# Substitutions in a minibinder against ribosomal protein L7ae

The starting design is an 87-residue minibinder that rests two helices against 50S ribosomal protein L7ae from a candidate division KSB1 bacterium. Every structure and outcome here is a computational prediction, and none comes from an assay.

Target: MLPENILPLLGLARRAGKIVIGHDAVRRVVREHGREILLIFAEDVAAAARRRVLYGATDVRQLTAATKQEWGNYWGRPEVGVFAVTDKNFAQGIFDKAGTAQDG

Starting design: SGEERELDEIVEFLIEQTEDVIRTGDEVGGLALILSERLSRATGDEALRRAYRRAAAATSPDERRRYAREALYHLRRIRAERRRRAA

Computed backbone of the complex, before any changes:
Amino acid sequence: MLPENILPLLGLARRAGKIVIGHDAVRRVVREHGREILLIFAEDVAAAARRRVLYGATDVRQLTAATKQEWGNYWGRPEVGVFAVTDKNFAQGIFDKAGTAQDG
Amino acid sequence: SGEERELDEIVEFLIEQTEDVIRTGDEVGGLALILSERLSRATGDEALRRAYRRAAAATSPDERRRYAREALYHLRRIRAERRRRAA
């Protein structure tokens, strides 16, 4: 199920040009910006694909939520297993907001 | 419009963040500061900008809460004004 509490912030990040979608594009961003991004993985992404995205990364913020199909519908693709929030302030703000959802 | 909807989303986010600062005394987050600047530029609201920057610069929880309460007053006023225009 999509994490409803962060969707408005994801929309803002997308309109600001701070969203990167898909395994190959995300891998490039992880190499270039590792500590300043947030990765969001689908719950059903293959473990090998997850490891490939994270290869060589240290201390990257990550969330896991929803299915590939749900994220695909959200972003306008058949499936999305991973996407990144590439601005440090959006990344931190979204990550923090997702943490408060655990209380509700 | 898309820009007006975006500003409304920013207002709601900032109200929530500012209420959290008042409750906890914790530091203002970087995203909140950036979006407060964007909202202030779009609305021309210098009082909001000033209050938010002072809250962000505050060195004690009590000082931070005081400026956050001032910021919250302005955010609620902006929200009310925008709701009236949309009606």

On the binder's first helix, E6 and I10 pack against target L12, and F13 against target L9. Binder E6 and E9 form salt bridges with target R15, and E16 forms one with target K97. On the second helix, L31 lies against target N89, F90 and G93, and I34 against target N89. Each trial alters the incumbent, the best design so far, and is compared with it.

1. What does F13A do to predicted binding? Decline, and a large one. Binder F13 packs against target L9, whereas the alanine variant has no reliable pose. A methyl group probably cannot replace the ring's hydrophobic surface.

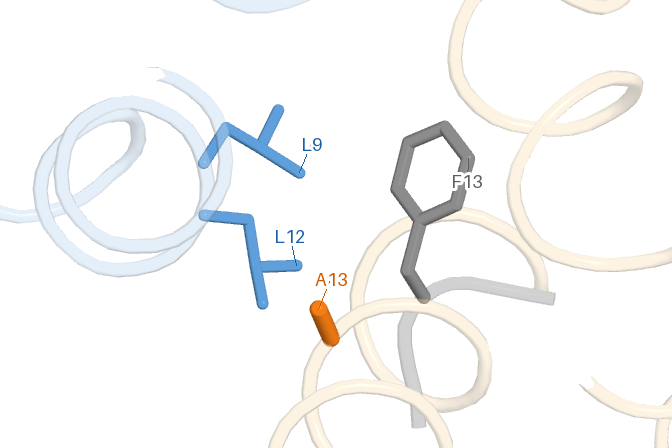
F13A is shown near target L9 and L12, with the old side chain gray, the new one orange and target residues blue. These views use one predicted model apiece and draw its polar contacts as dashes; the description keeps to bonds found in a majority of the models.

2. Does E6Q+L31I gain or lose predicted affinity? It loses a great deal. Glutamine removes the charge that pairs with target R15, and isoleucine reshapes the side chain lying on target N89, F90 and G93. No dependable pose emerges, and this trial cannot divide the blame.

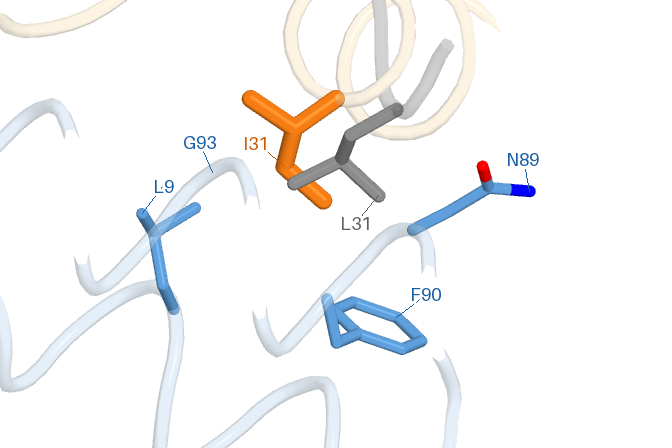
L31I is shown with target L9, N89, F90 and G93.

3. Is the E9V variant predicted to hold the target as well as before? Yes, and far better. Binder position 9 trades its salt bridge with target R15 for packing on target P8 and L12. Covering these nonpolar side chains seems worth more than the ion pair, especially as binder E6 still pairs with R15. This variant becomes the incumbent.

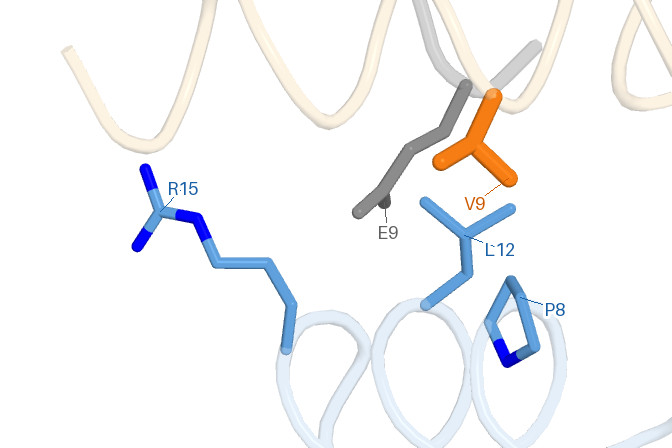
E9V is shown with target P8, L12 and R15.

4. Does E6K make this a weaker binder in the model? Yes, much weaker. Like the glutamate, the lysine packs on target L12 and R15, but it replaces the salt bridge with a positive charge beside the arginine. Lost attraction and added repulsion likely explain the drop.

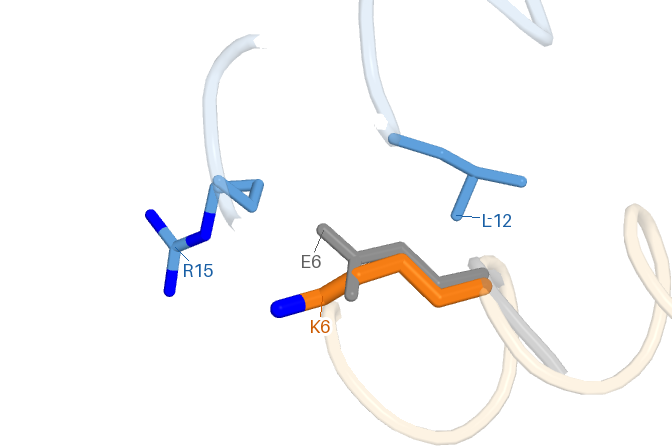
E6K is shown with target L12 and R15.

5. Is F13V expected to make binding less effective? Yes, far less. Valine still reaches target L9, and binder L35 picks up target L12, but binder L31 loses target G93. Position 13 seems to need more bulk than valine offers, perhaps to keep both helices seated.

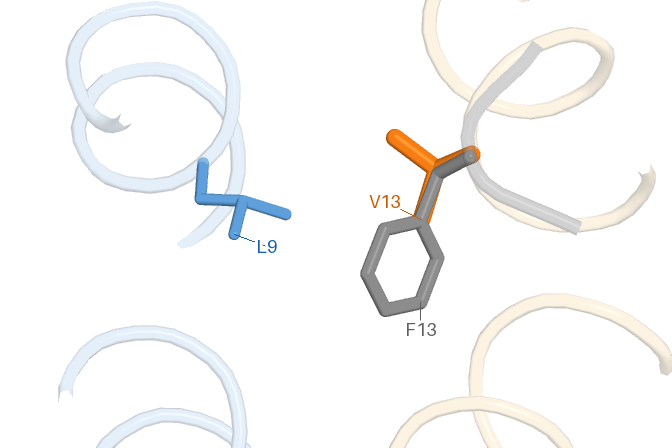
F13V is shown with target L9.

6. What verdict describes the predicted effect of F13Y+I34A? Improvement. Tyrosine keeps an aromatic ring on target L9, while alanine only grazes target N89, where isoleucine packed. These contacts do not explain the gain, and neither substitution can be credited alone. Both enter the incumbent.

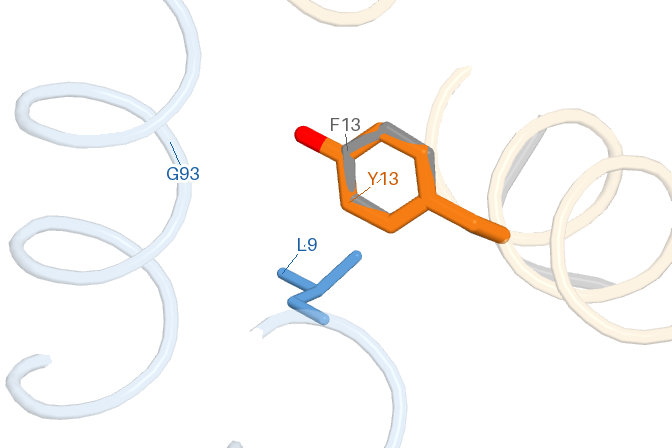
F13Y is shown with target L9 and G93.

7. Does modelled affinity rise or fall with L31I alone? It falls sharply. In the incumbent, binder L31 packs on target L9, N89, F90 and G93, but with isoleucine no credible pose is found. The two side chains are isomers, so shape probably matters: isoleucine branches nearer the backbone and may fit this surface poorly.

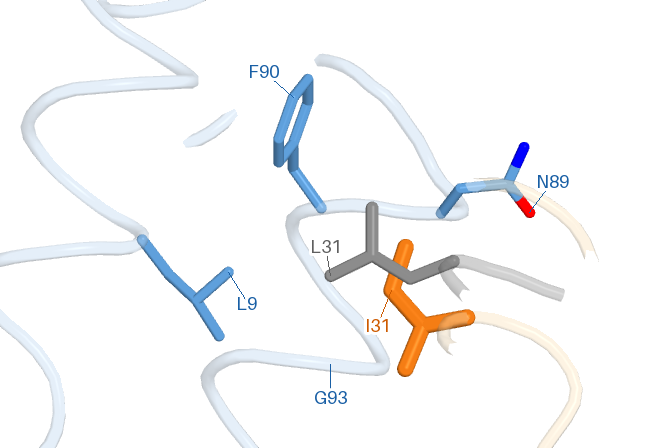
L31I is shown beside target L9, N89, F90 and G93.

8. With L31Y+A34V, is the predicted hold as good as before? No, it is far poorer. The variant cannot be placed with confidence. Tyrosine may be too bulky for the leucine's site around target F90 and G93, though the valine, at a position bordering target N89, could also contribute.

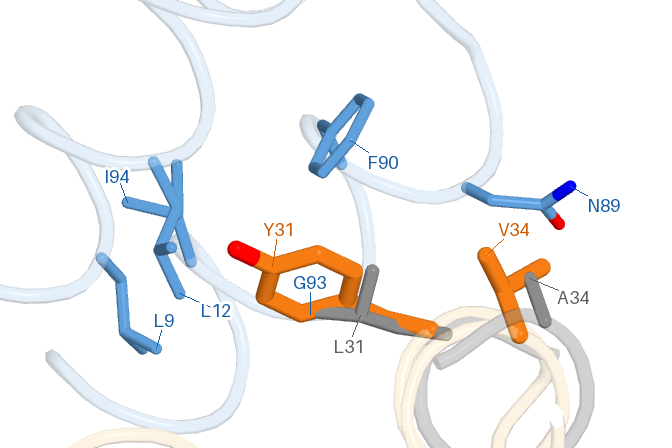
L31Y+A34V is shown with target L9, L12, N89, F90, G93 and I94.

9. Does G2M+E6S weaken computed binding? Yes, greatly. The pose shifts: methionine brushes target A16 and G17, and serine hydrogen-bonds to the backbone of target A16 in place of the salt bridge with R15. Binder V9 leaves target P8 for R15 and A16, and binder Y13 gains target L12. Binder I10 loses target L12, and binder E16 loses target K97. The acid at position 6 may help hold the helix in register, but the two substitutions are not separated.

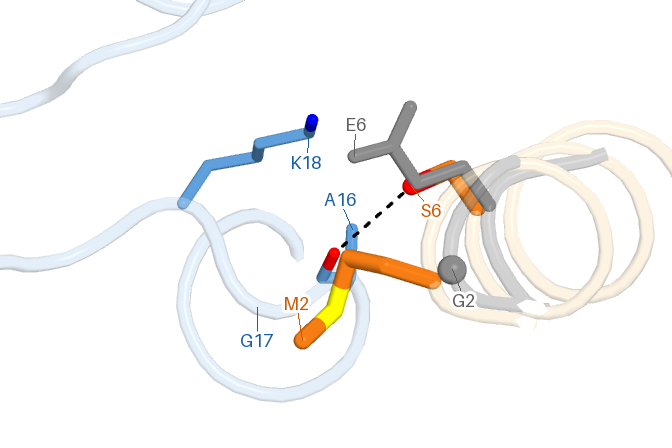
G2M+E6S is shown near target A16, G17 and K18, with the old binder laid onto the new pose.

10. Does E16Y render the binder less effective in the model? Yes, by a wide margin. Tyrosine packs against target K97, where glutamate formed a salt bridge. Lying against the lysine is apparently a poor exchange for pairing with its charge.

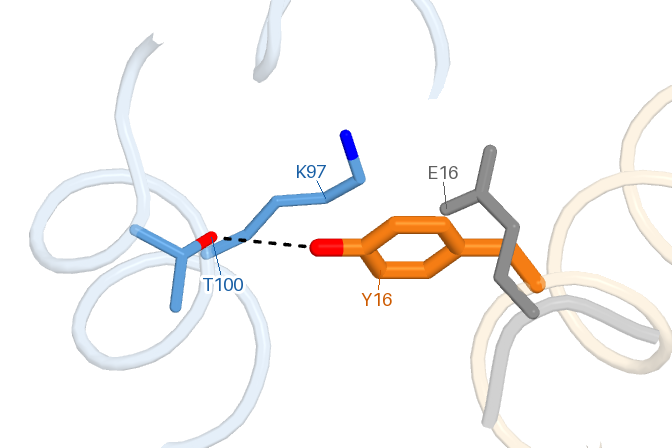
E16Y is shown with target K97 and T100.

11. How would one word sum up predicted binding after Y13E+E16K? Decline, a steep one. Binder E13 takes over the salt bridge with target K97, but the ring on target L9 is gone. Binder K16 finds no lasting contact, and binder V9 loses target P8. Relocating the ion pair does not seem to make up for the lost packing.

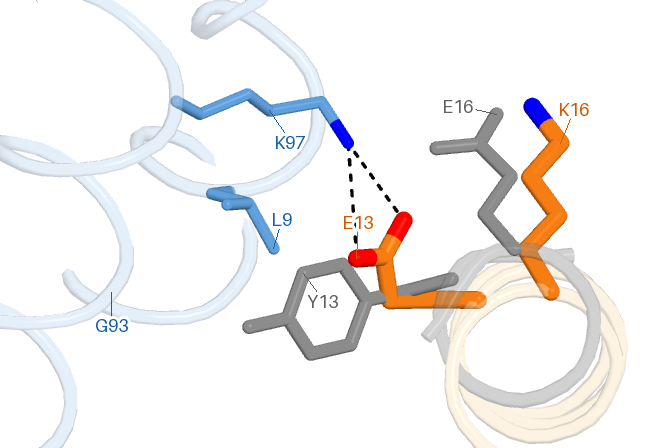
Y13E+E16K is shown with target L9, G93 and K97.

12. Is affinity predicted to be gained or lost with E16I+A34P? Lost, heavily, and the pose becomes uncertain. Isoleucine cannot form the salt bridge with target K97, and proline may distort the binder's second helix near target N89. Either could be responsible.

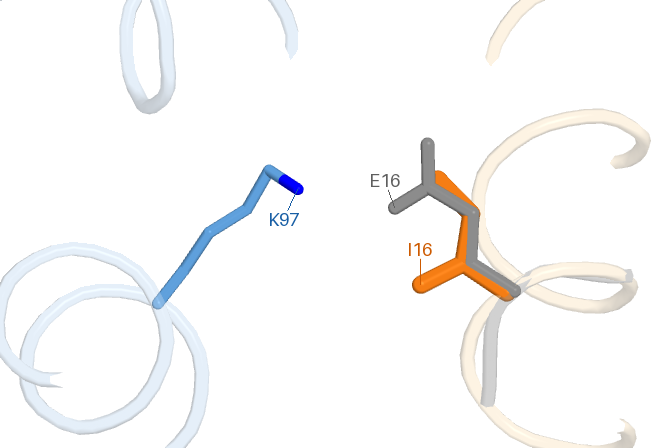
E16I is shown near target K97, with the variant laid onto the earlier design's pose.

13. Does the E6D+D20N variant hold on as well in the model? Yes, and better. The shorter aspartate keeps the packing on target L12 and the salt bridge with R15, though it no longer packs against the arginine. Binder position 20 has no steady target contact before or after, so the source of the gain is unclear. The incumbent takes both substitutions.

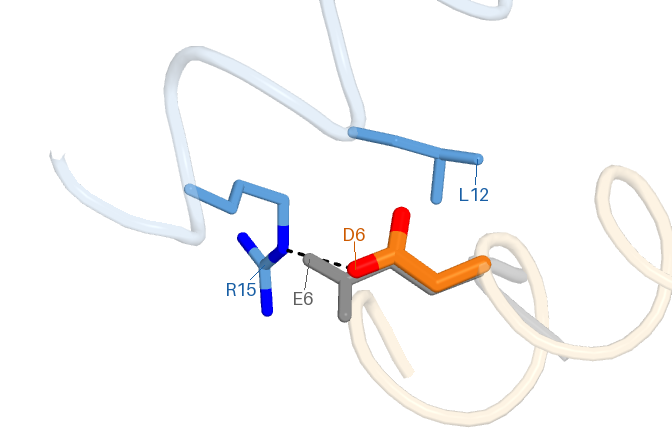
E6D is shown with target L12 and R15.

14. Does E16F+L31I give a weaker predicted binder? Yes, a far weaker one, with no trustworthy pose. Phenylalanine removes the charge facing target K97, and isoleucine replaces the leucine spanning target L9, N89, F90 and G93. The result agrees with trials 7 and 10, without showing which change matters more.

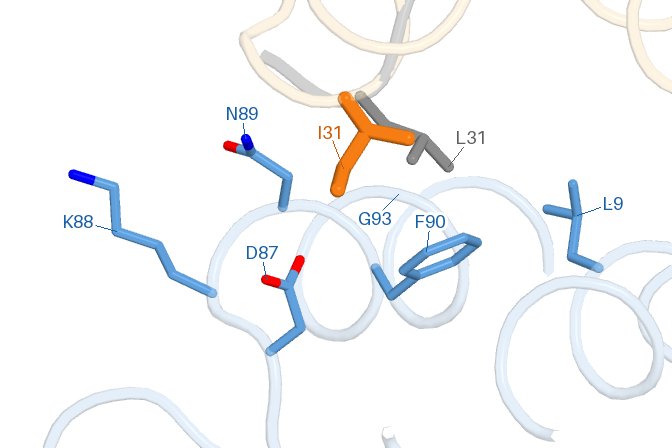
L31I is shown near target L9 and D87 through F90, plus G93, with the variant laid onto the earlier design's pose.

15. Is the binder expected to be less effective with E3L? Yes, though the loss is not severe. Binder E3 only just reaches target R15, and leucine makes no steady contact. Even a peripheral acid may help by attracting the arginine from a distance.

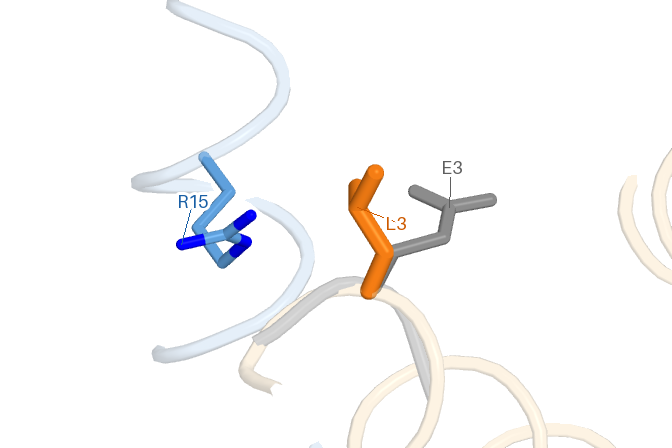
E3L is shown with target R15.

16. Which word fits the predicted effect of Y13Q+L31I? Decline, and a marked one. Glutamine packs on target P8 and L9 and hydrogen-bonds to K97. Isoleucine keeps target N89, F90 and G93 but loses L9. The new contacts apparently cannot offset giving up the ring and the leucine together.

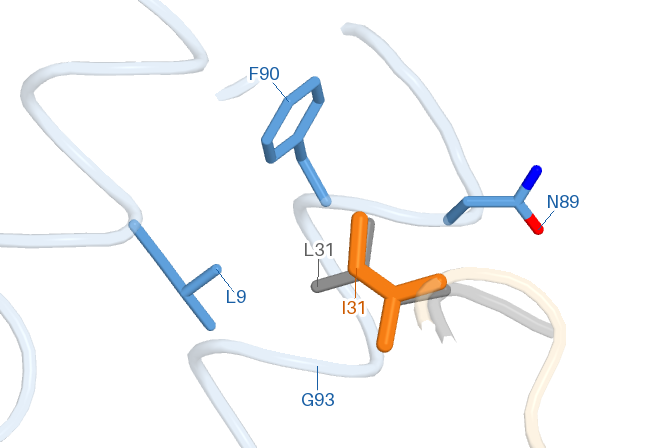
L31I is shown against target L9, N89, F90 and G93.

The best design is the incumbent from trial 13, which carries E6D+E9V+F13Y+D20N+I34A. It is predicted to bind far better than the start, and its interface is modelled with confidence.

Final design: SGEERDLDVIVEYLIEQTENVIRTGDEVGGLALALSERLSRATGDEALRRAYRRAAAATSPDERRRYAREALYHLRRIRAERRRRAA

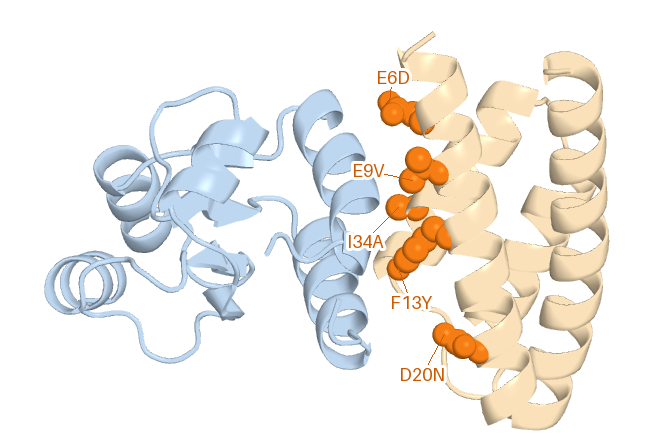
The final complex is shown with the target pale blue, the binder pale orange and the side chains that differ from the start as orange spheres.

For this target, the predictions favor a hydrophobic center flanked by acids. In the center, binder V9 covers target P8 and L12, with binder I10, which no trial varies, also on L12. Binder position 13 does best with an aromatic ring on target L9, and position 31 with leucine across target L9, N89, F90 and G93. On the flanks, the predictions favor aspartate or glutamate at binder position 6 for target R15, glutamate nearby at position 3, and glutamate at position 16 for target K97. Binder position 34 can be as small as alanine, at least alongside Y13.

They disfavor a positive charge beside target R15, loss of the acid at binder position 6 or 16, a small side chain at 13 and isoleucine at 31. Polar side chains at 13, tyrosine at 31 and proline at 34 also fare badly, though each is tried only with another substitution.